Student: Which surface does this nanobody cover on the Microvirga antitoxin VbhA domain-containing protein?

The target is: MTYSRDTTAISEITGQAVNTWSEEWQHECEARAVLKMSKEERDRFFNGKKDADGKTIDRGVISIRGLKSAEQIRTTVERMQVARG

The starting binder is: QVQLVETGGGLVQPGGSLRLSCTASGFTFDDYDLNWVRQAPGKGLEWLSGIKAGKHLRYYADSVKGRFTISRDNAKNTLYLQMNSLQPDDTAVYFCAKKVRYDDDDDDDYESFTYWGQGTQVTVSS

Predicted complex (target, then binder):
């Protein structure tokens, strides 16, 4: 049994090797899941949801991980769509 | 201080089921996005599933959708992965992961950071 943090995979977006333990690769993986979401699910994924009283029902990526991470995922989704043609 | 400990791995025959557990400590479990990932022998890390913090939004990679179910028991600080219809290709070390942002006064400009467990081995073989 061995796991190594030096493992790489080929990015679907760039065609180049990326470390699979990197945040870049994790964002690419999540972007694949985001591409399968409906518009409503995608909005909830990024922005979360609040009830009528303003109480948080769901926290989105912006709240949990910050704006920079959310924009990186959003950009990754867009680049992946372009790469798929 | 953050600790994630995976358990529940083992040897199972094709078509079988296992439930993995990830017990967490050192943070307010309910507030964080949690994920399962795996690494097959000689392969890179594959993201499998995520579950959002304050509710039950769940996301799956195509490779496991319909066969795996992510869940969390916030009273027990435990994340689960129920794995059904297991096949040899599911053989891997499975890790749970916690996504956080670095603290700063605004948080808006900081990249997330991922904490990982030690992993639990799942072997699917006849």
């Amino acid at each position: 049994m061995t796991y190594s943090r030096d493992t790489t995979a080929i990015s679907e977006i760039t065609g180049q090797a990326v470390n699979t333990w990197s945040e870049e690769w994790q964002h690419e993986c999540e972007a694949r899941a985001v591409l399968k979401m409906s518009k409503e699910e995608r909005d909830r994924f990024f922005n979360g949801k609040k009830d009528a009283d303003g109480k948080t029902i769901d926290r989105g990526v912006i709240s949990i991980r910050g704006l920079k991470s959310a924009e990186q995922i959003r950009t990754t989704v867009e680049r992946m769509q372009v790469a798929r043609g | 201080q953050v600790q994630l400990v995976e358990t529940g791995g083992g040897l199972v025959q094709p078509g079988g089921s296992l439930r993995l557990s990830c017990t967490a400590s050192g943070f307010t479990f309910d507030d964080y996005d949690l994920n399962w990932v795996r690494q097959a022998p000689g392969k890179g890390l594959e993201w499998l599933s995520g579950i959002k913090a304050g509710k039950h939004l769940r996301y799956y990679a195509d490779s496991v959708k319909g066969r795996f179910t992510i869940s969390r028991d916030n009273a027990k600080n435990t994340l689960y992965l129920q794995m059904n219809s297991l096949q040899p290709d599911d053989t891997a070390v499975y890790f749970c992961a916690k996504k956080v942002r670095y603290d700063d006064d605004d948080d808006d400009d900081y990249e997330s950071f991922t904490y990982w467990g030690q992993g639990t081995q799942v072997t699917v073989s006849s």

Tutor: It covers helices and adjoining loops that mix charged and hydrophobic side chains. All structures and binding effects here are computed predictions, not experimental results.

Student: The first mutant has Y59L and D109R. Binder Tyr59 rests on target Met37 and Phe45, while Asp109 grazes Lys68. What happens?

Tutor: Predicted affinity is much lower. No reliable pose emerges, so contacts cannot explain why.

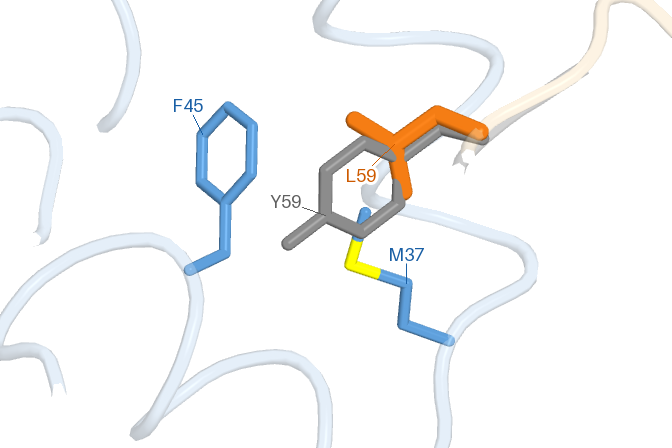
Y59L on the earlier pose, old side chain gray and new orange, with target Met37 and Phe45 in blue. Throughout, dashed lines are the polar contacts of just the one model drawn; a bond that most other predictions lack is treated as absent in the text.

Student: And L57K with S112T? Leu57 touches target Arg44; Ser112 hydrogen-bonds to target Glu23 and touches Arg65.

Tutor: The calculation strongly disfavors it, again without a dependable pose. Lysine might repel Arg44.

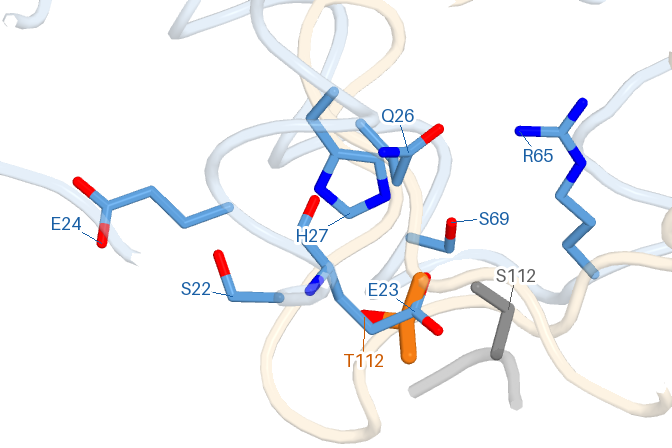
S112T on the earlier pose, near target Glu23 and Arg65.

Student: What about K52I and D108S? Lys52 sits near target Arg65, and Asp108 brushes Lys68.

Tutor: This mutant is predicted to bind more tightly and becomes the template, the design that later swaps build on and are compared with. Ile52, in CDR2, nestles against target Phe45 and Gly60, plausibly replacing charge repulsion with hydrophobic contact. Ser108 still only brushes Lys68.

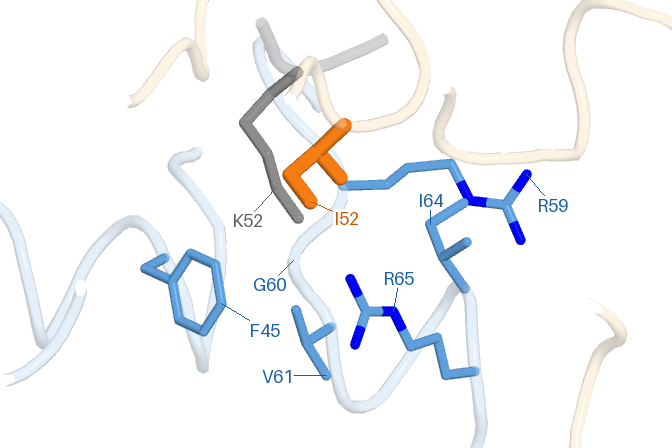
K52I with target Phe45, Gly60 and Arg65.

Student: Next, D31V and Y59F? Asp31 forms a salt bridge with target Arg59; Tyr59 now hydrogen-bonds to target Glu30 and Arg65.

Tutor: The modelled interaction gets weaker. Phenylalanine keeps the packing, but the hydroxyl's bonds and the salt bridge disappear; either loss could matter.

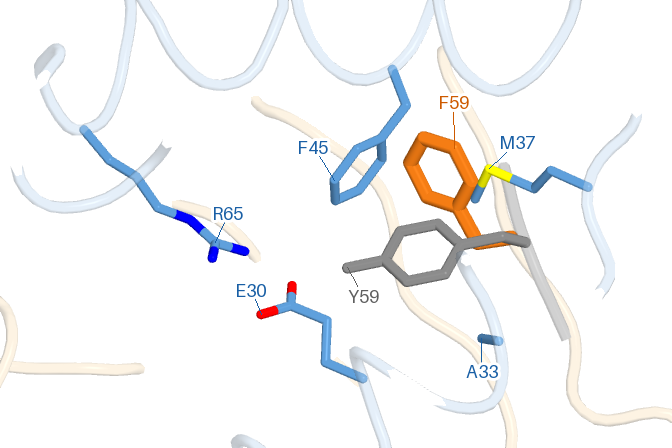
Y59F with target Glu30, Met37, Phe45 and Arg65.

Student: D33K with K99S? Asp33 pairs with target Arg65 near Glu30, and Lys99 skims target Glu23, Gln26 and Glu30.

Tutor: They are expected to reduce affinity sharply. There is no trustworthy pose, though lysine facing Arg65 could turn attraction into repulsion.

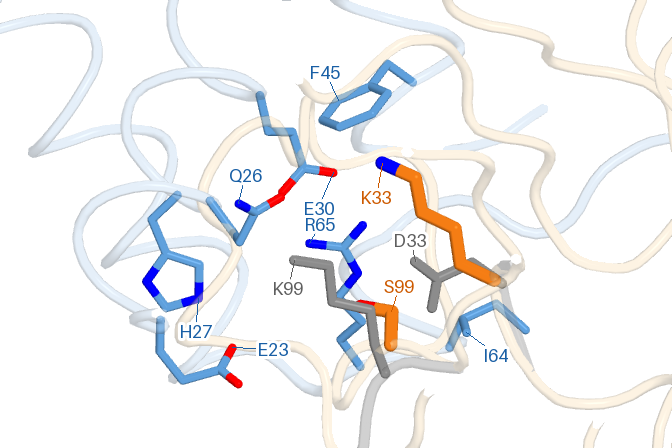
K99S and D33K on the earlier pose, with target Glu23, Glu30 and Arg65.

Student: How about I52R and S112N? Ile52 lies on target Phe45 and Gly60, and Ser112 bonds to Glu23.

Tutor: Predicted affinity is lower. Arg52 hydrogen-bonds to the Phe45 backbone but returns positive charge beside target Arg65, a likely cost. Asn112 loses the Glu23 bond.

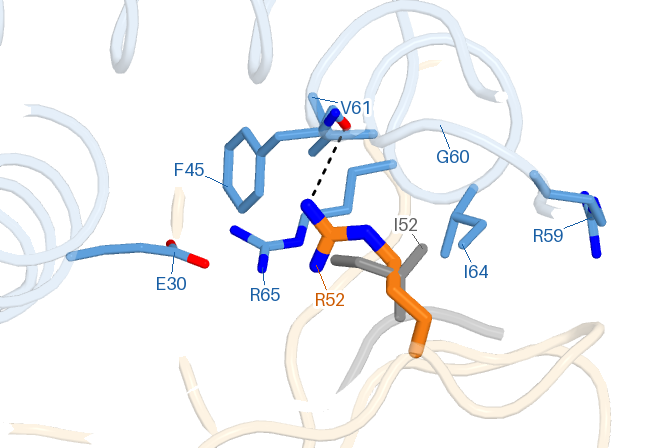
I52R with target Phe45, Ile64 and Arg65.

Student: And Y32W with S112T? Tyr32 hardly reaches target Ile64, while Ser112 has its Glu23 bond.

Tutor: The modelled interaction is essentially unchanged. Trp32 makes no lasting contact, and Thr112 trades the bond for packing against target Arg65. That casts suspicion on L57K in the earlier pairing.

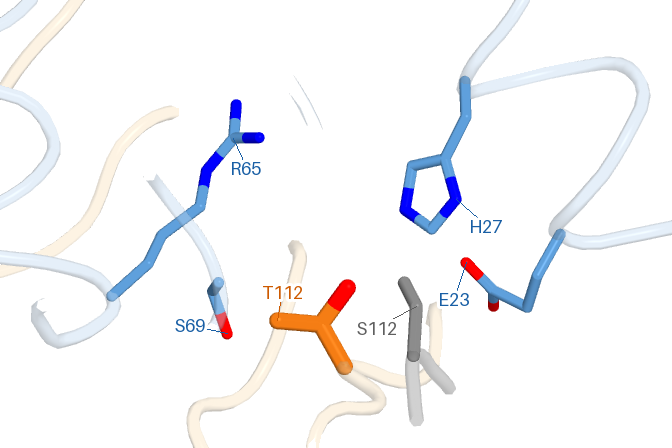
S112T with target Glu23 and Arg65.

Student: What of R101Y and S112N? Arg101, in CDR3, leans on target Arg65 near Arg59; Ser112 again bonds to Glu23.

Tutor: Predicted affinity is much higher, making this the template. Tyr101 hydrogen-bonds to target Arg65 and lies against it and Ser69, while Asn112 makes only glancing contacts. A neutral ring probably suits this positive patch better.

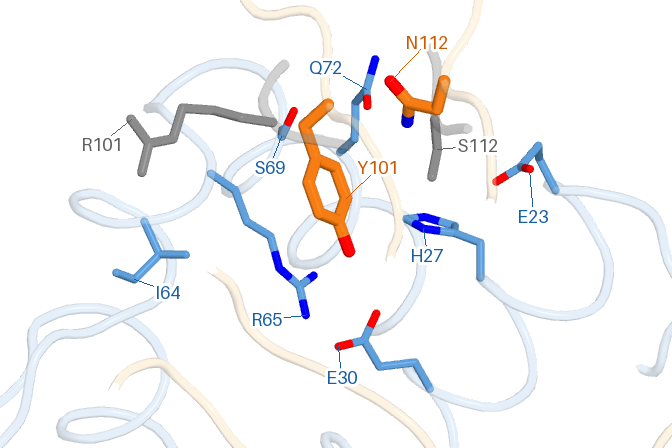
R101Y and S112N with target Glu23, Arg65 and Ser69.

Student: L57V with Y59F? Leu57 contacts target Arg44, Phe45 and Asp58; Tyr59 bonds to target Glu30 and Arg65.

Tutor: This mutant is predicted to bind more weakly. Val57 keeps the same neighbours, so the missing hydroxyl bonds may be responsible, though the swaps aren't separated.

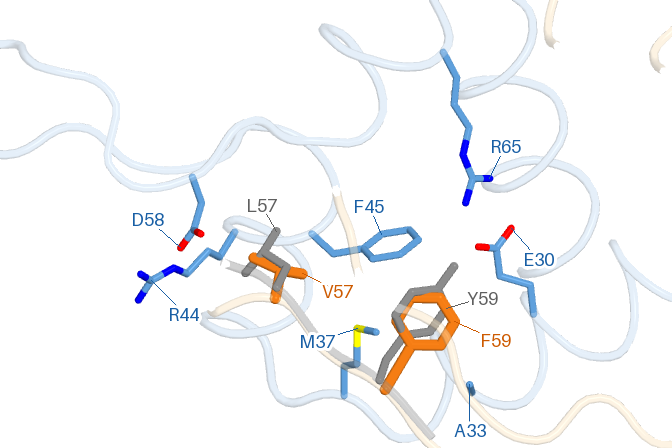
Y59F and L57V with target Glu30, Arg44, Phe45 and Arg65.

Student: Then Y102T and T114H? Tyr102 skims target Lys68 and Ser69; Thr114 bonds to target Glu23 through backbone and side chain.

Tutor: The modelled interaction gets far weaker. His114 retains those bonds, but binder Lys99 shifts its salt bridge from target Glu23 to Glu30, and Thr102 loses contact. The bulkier histidine may disturb the arrangement around Glu23.

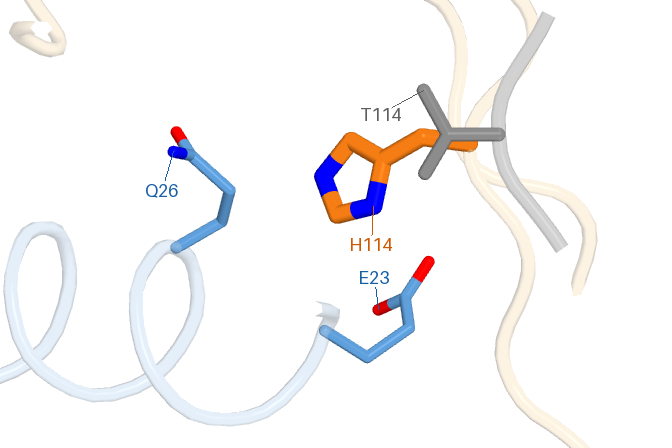
T114H with target Glu23 and Gln26.

Student: What about D31E and D103G? Asp31 pairs with target Arg59, and Asp103 hydrogen-bonds to the backbone of target Leu67, Lys68 and Ser69.

Tutor: The calculation disfavors them. Glu31 loses the bridge despite keeping its charge, and Gly103 has no stable contact. Aspartate probably caps the start of that target helix, which glycine cannot do.

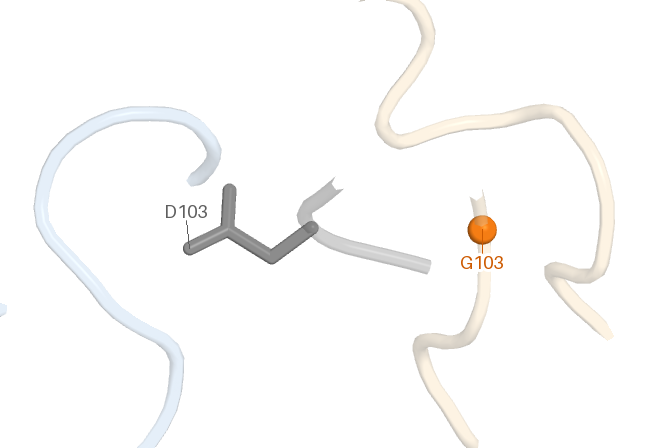
D103G, with the old binder laid onto the new pose and no target residue close enough to draw.

Student: H56N with T114D? His56 sits against target Ile57 and Asp58, and Thr114 holds Glu23.

Tutor: Predicted affinity is far lower. Asn56 makes only faint contact, Asp114 lets go, and the bridge from binder Lys99 to Glu23 vanishes. Target Glu23 probably repels the new carboxylate.

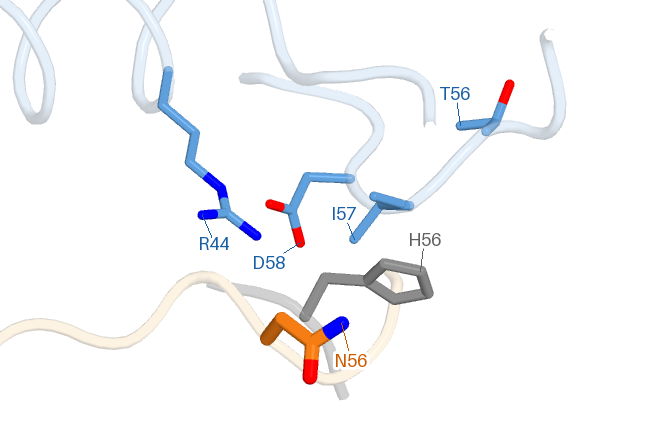
H56N with target Arg44, Ile57 and Asp58.

Student: And H56K with D103V, where histidine meets that same target loop and aspartate meets the helix backbone?

Tutor: These swaps are expected to reduce affinity. Lys56 keeps only target Ile57. Valine's side chain cannot accept hydrogen bonds, which fits the capping idea.

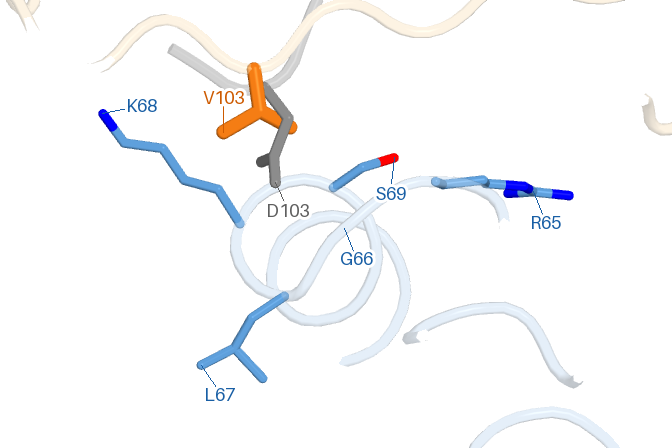
D103V with target Gly66, Leu67, Lys68 and Ser69.

Student: H56N and Y101R? His56 touches target Ile57 and Asp58; Tyr101 engages target Arg65 and Ser69.

Tutor: It is predicted to bind much more weakly. Arg101 still touches Arg65 but lacks the hydrogen bond and Ser69 contact, and Asn56 loosens. Charge repulsion may add to those losses.

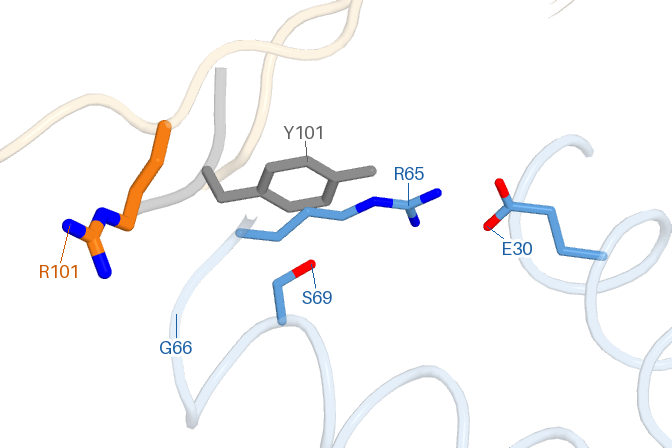
Y101R with target Arg65 and Ser69.

Student: What if H56N, at that same contact, accompanies I52R? Ile52 now touches target Phe45, Gly60 and Ile64.

Tutor: The pair is strongly disfavored by the calculation. Arg52 finds hydrophobic contacts but probably repels target Arg65, while Asn56 scarcely reaches Asp58.

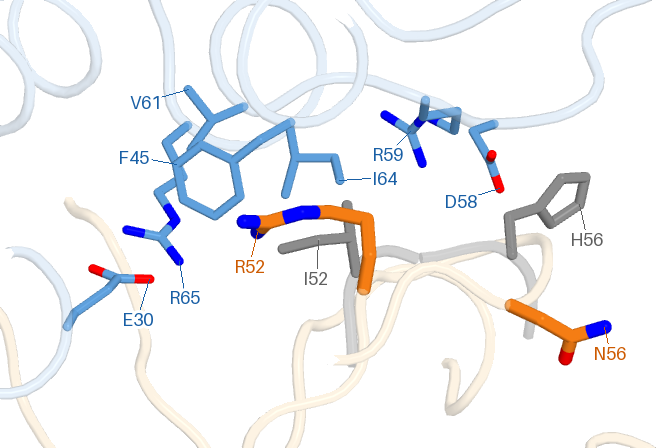
I52R and H56N with target Phe45, Asp58, Ile64 and Arg65.

Student: How about Y59V and N112S? Tyr59 bonds to target Glu30 and Arg65 and covers Met37 and Phe45; Asn112 grazes target Glu23 and Gln72.

Tutor: They are expected to enhance affinity, giving a new template. Val59 keeps the Met37 and Phe45 packing without the hydrogen bonds, and Ser112 regains its Glu23 bond, which may outweigh that loss.

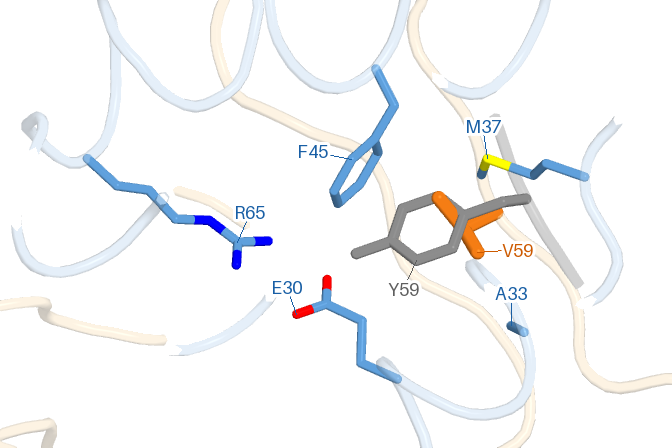
Y59V with target Glu30, Met37, Phe45 and Arg65.

Student: And V59Y with F113K? Val59 rests on target Met37 and Phe45, and Phe113 just brushes Glu23.

Tutor: Predicted affinity stays about level, so the template stands. Tyr59 recovers its bonds, while Lys113 remains peripheral. This hints that serine drove the previous gain, although neither mutant isolates it.

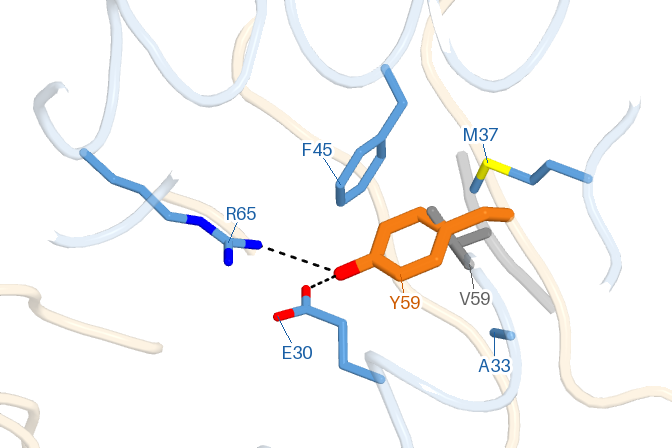
V59Y with target Glu30, Met37, Phe45 and Arg65.

Student: Which design comes out best overall?

Tutor: The one carrying K52I, Y59V, R101Y and D108S, predicted to bind far more tightly than the start, with a confidently modelled interface.

Its sequence is: QVQLVETGGGLVQPGGSLRLSCTASGFTFDDYDLNWVRQAPGKGLEWLSGIIAGKHLRVYADSVKGRFTISRDNAKNTLYLQMNSLQPDDTAVYFCAKKVYYDDDDDSDYESFTYWGQGTQVTVSS

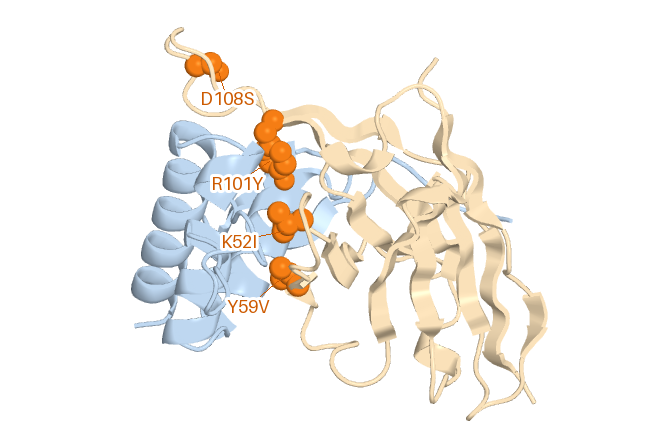
The final complex, target pale blue and binder pale orange, with side chains that differ from the start as orange spheres.

Student: So what does this target want from a binder?

Tutor: Since swaps come in pairs, individual preferences are inferences. The predictions favor hydrophobic Ile52, Leu57 and valine or tyrosine at 59 around target Phe45, with His56 retained nearby. They favor acidic Asp33 and neutral, aromatic Tyr101 at target Arg65, and Asp103 against the helix backbone. Target Glu23 is best met by positive Lys99 and the small hydroxyl side chains of Ser112 and Thr114. Binder framework residues, including Leu45, Trp47, Phe95 and Trp116, supply further packing, though no swap tests them.

The calculation disfavors mutants with positive charge at binder positions 33, 52, 57 or 101, histidine or aspartate at 114, or no carboxylate at 103.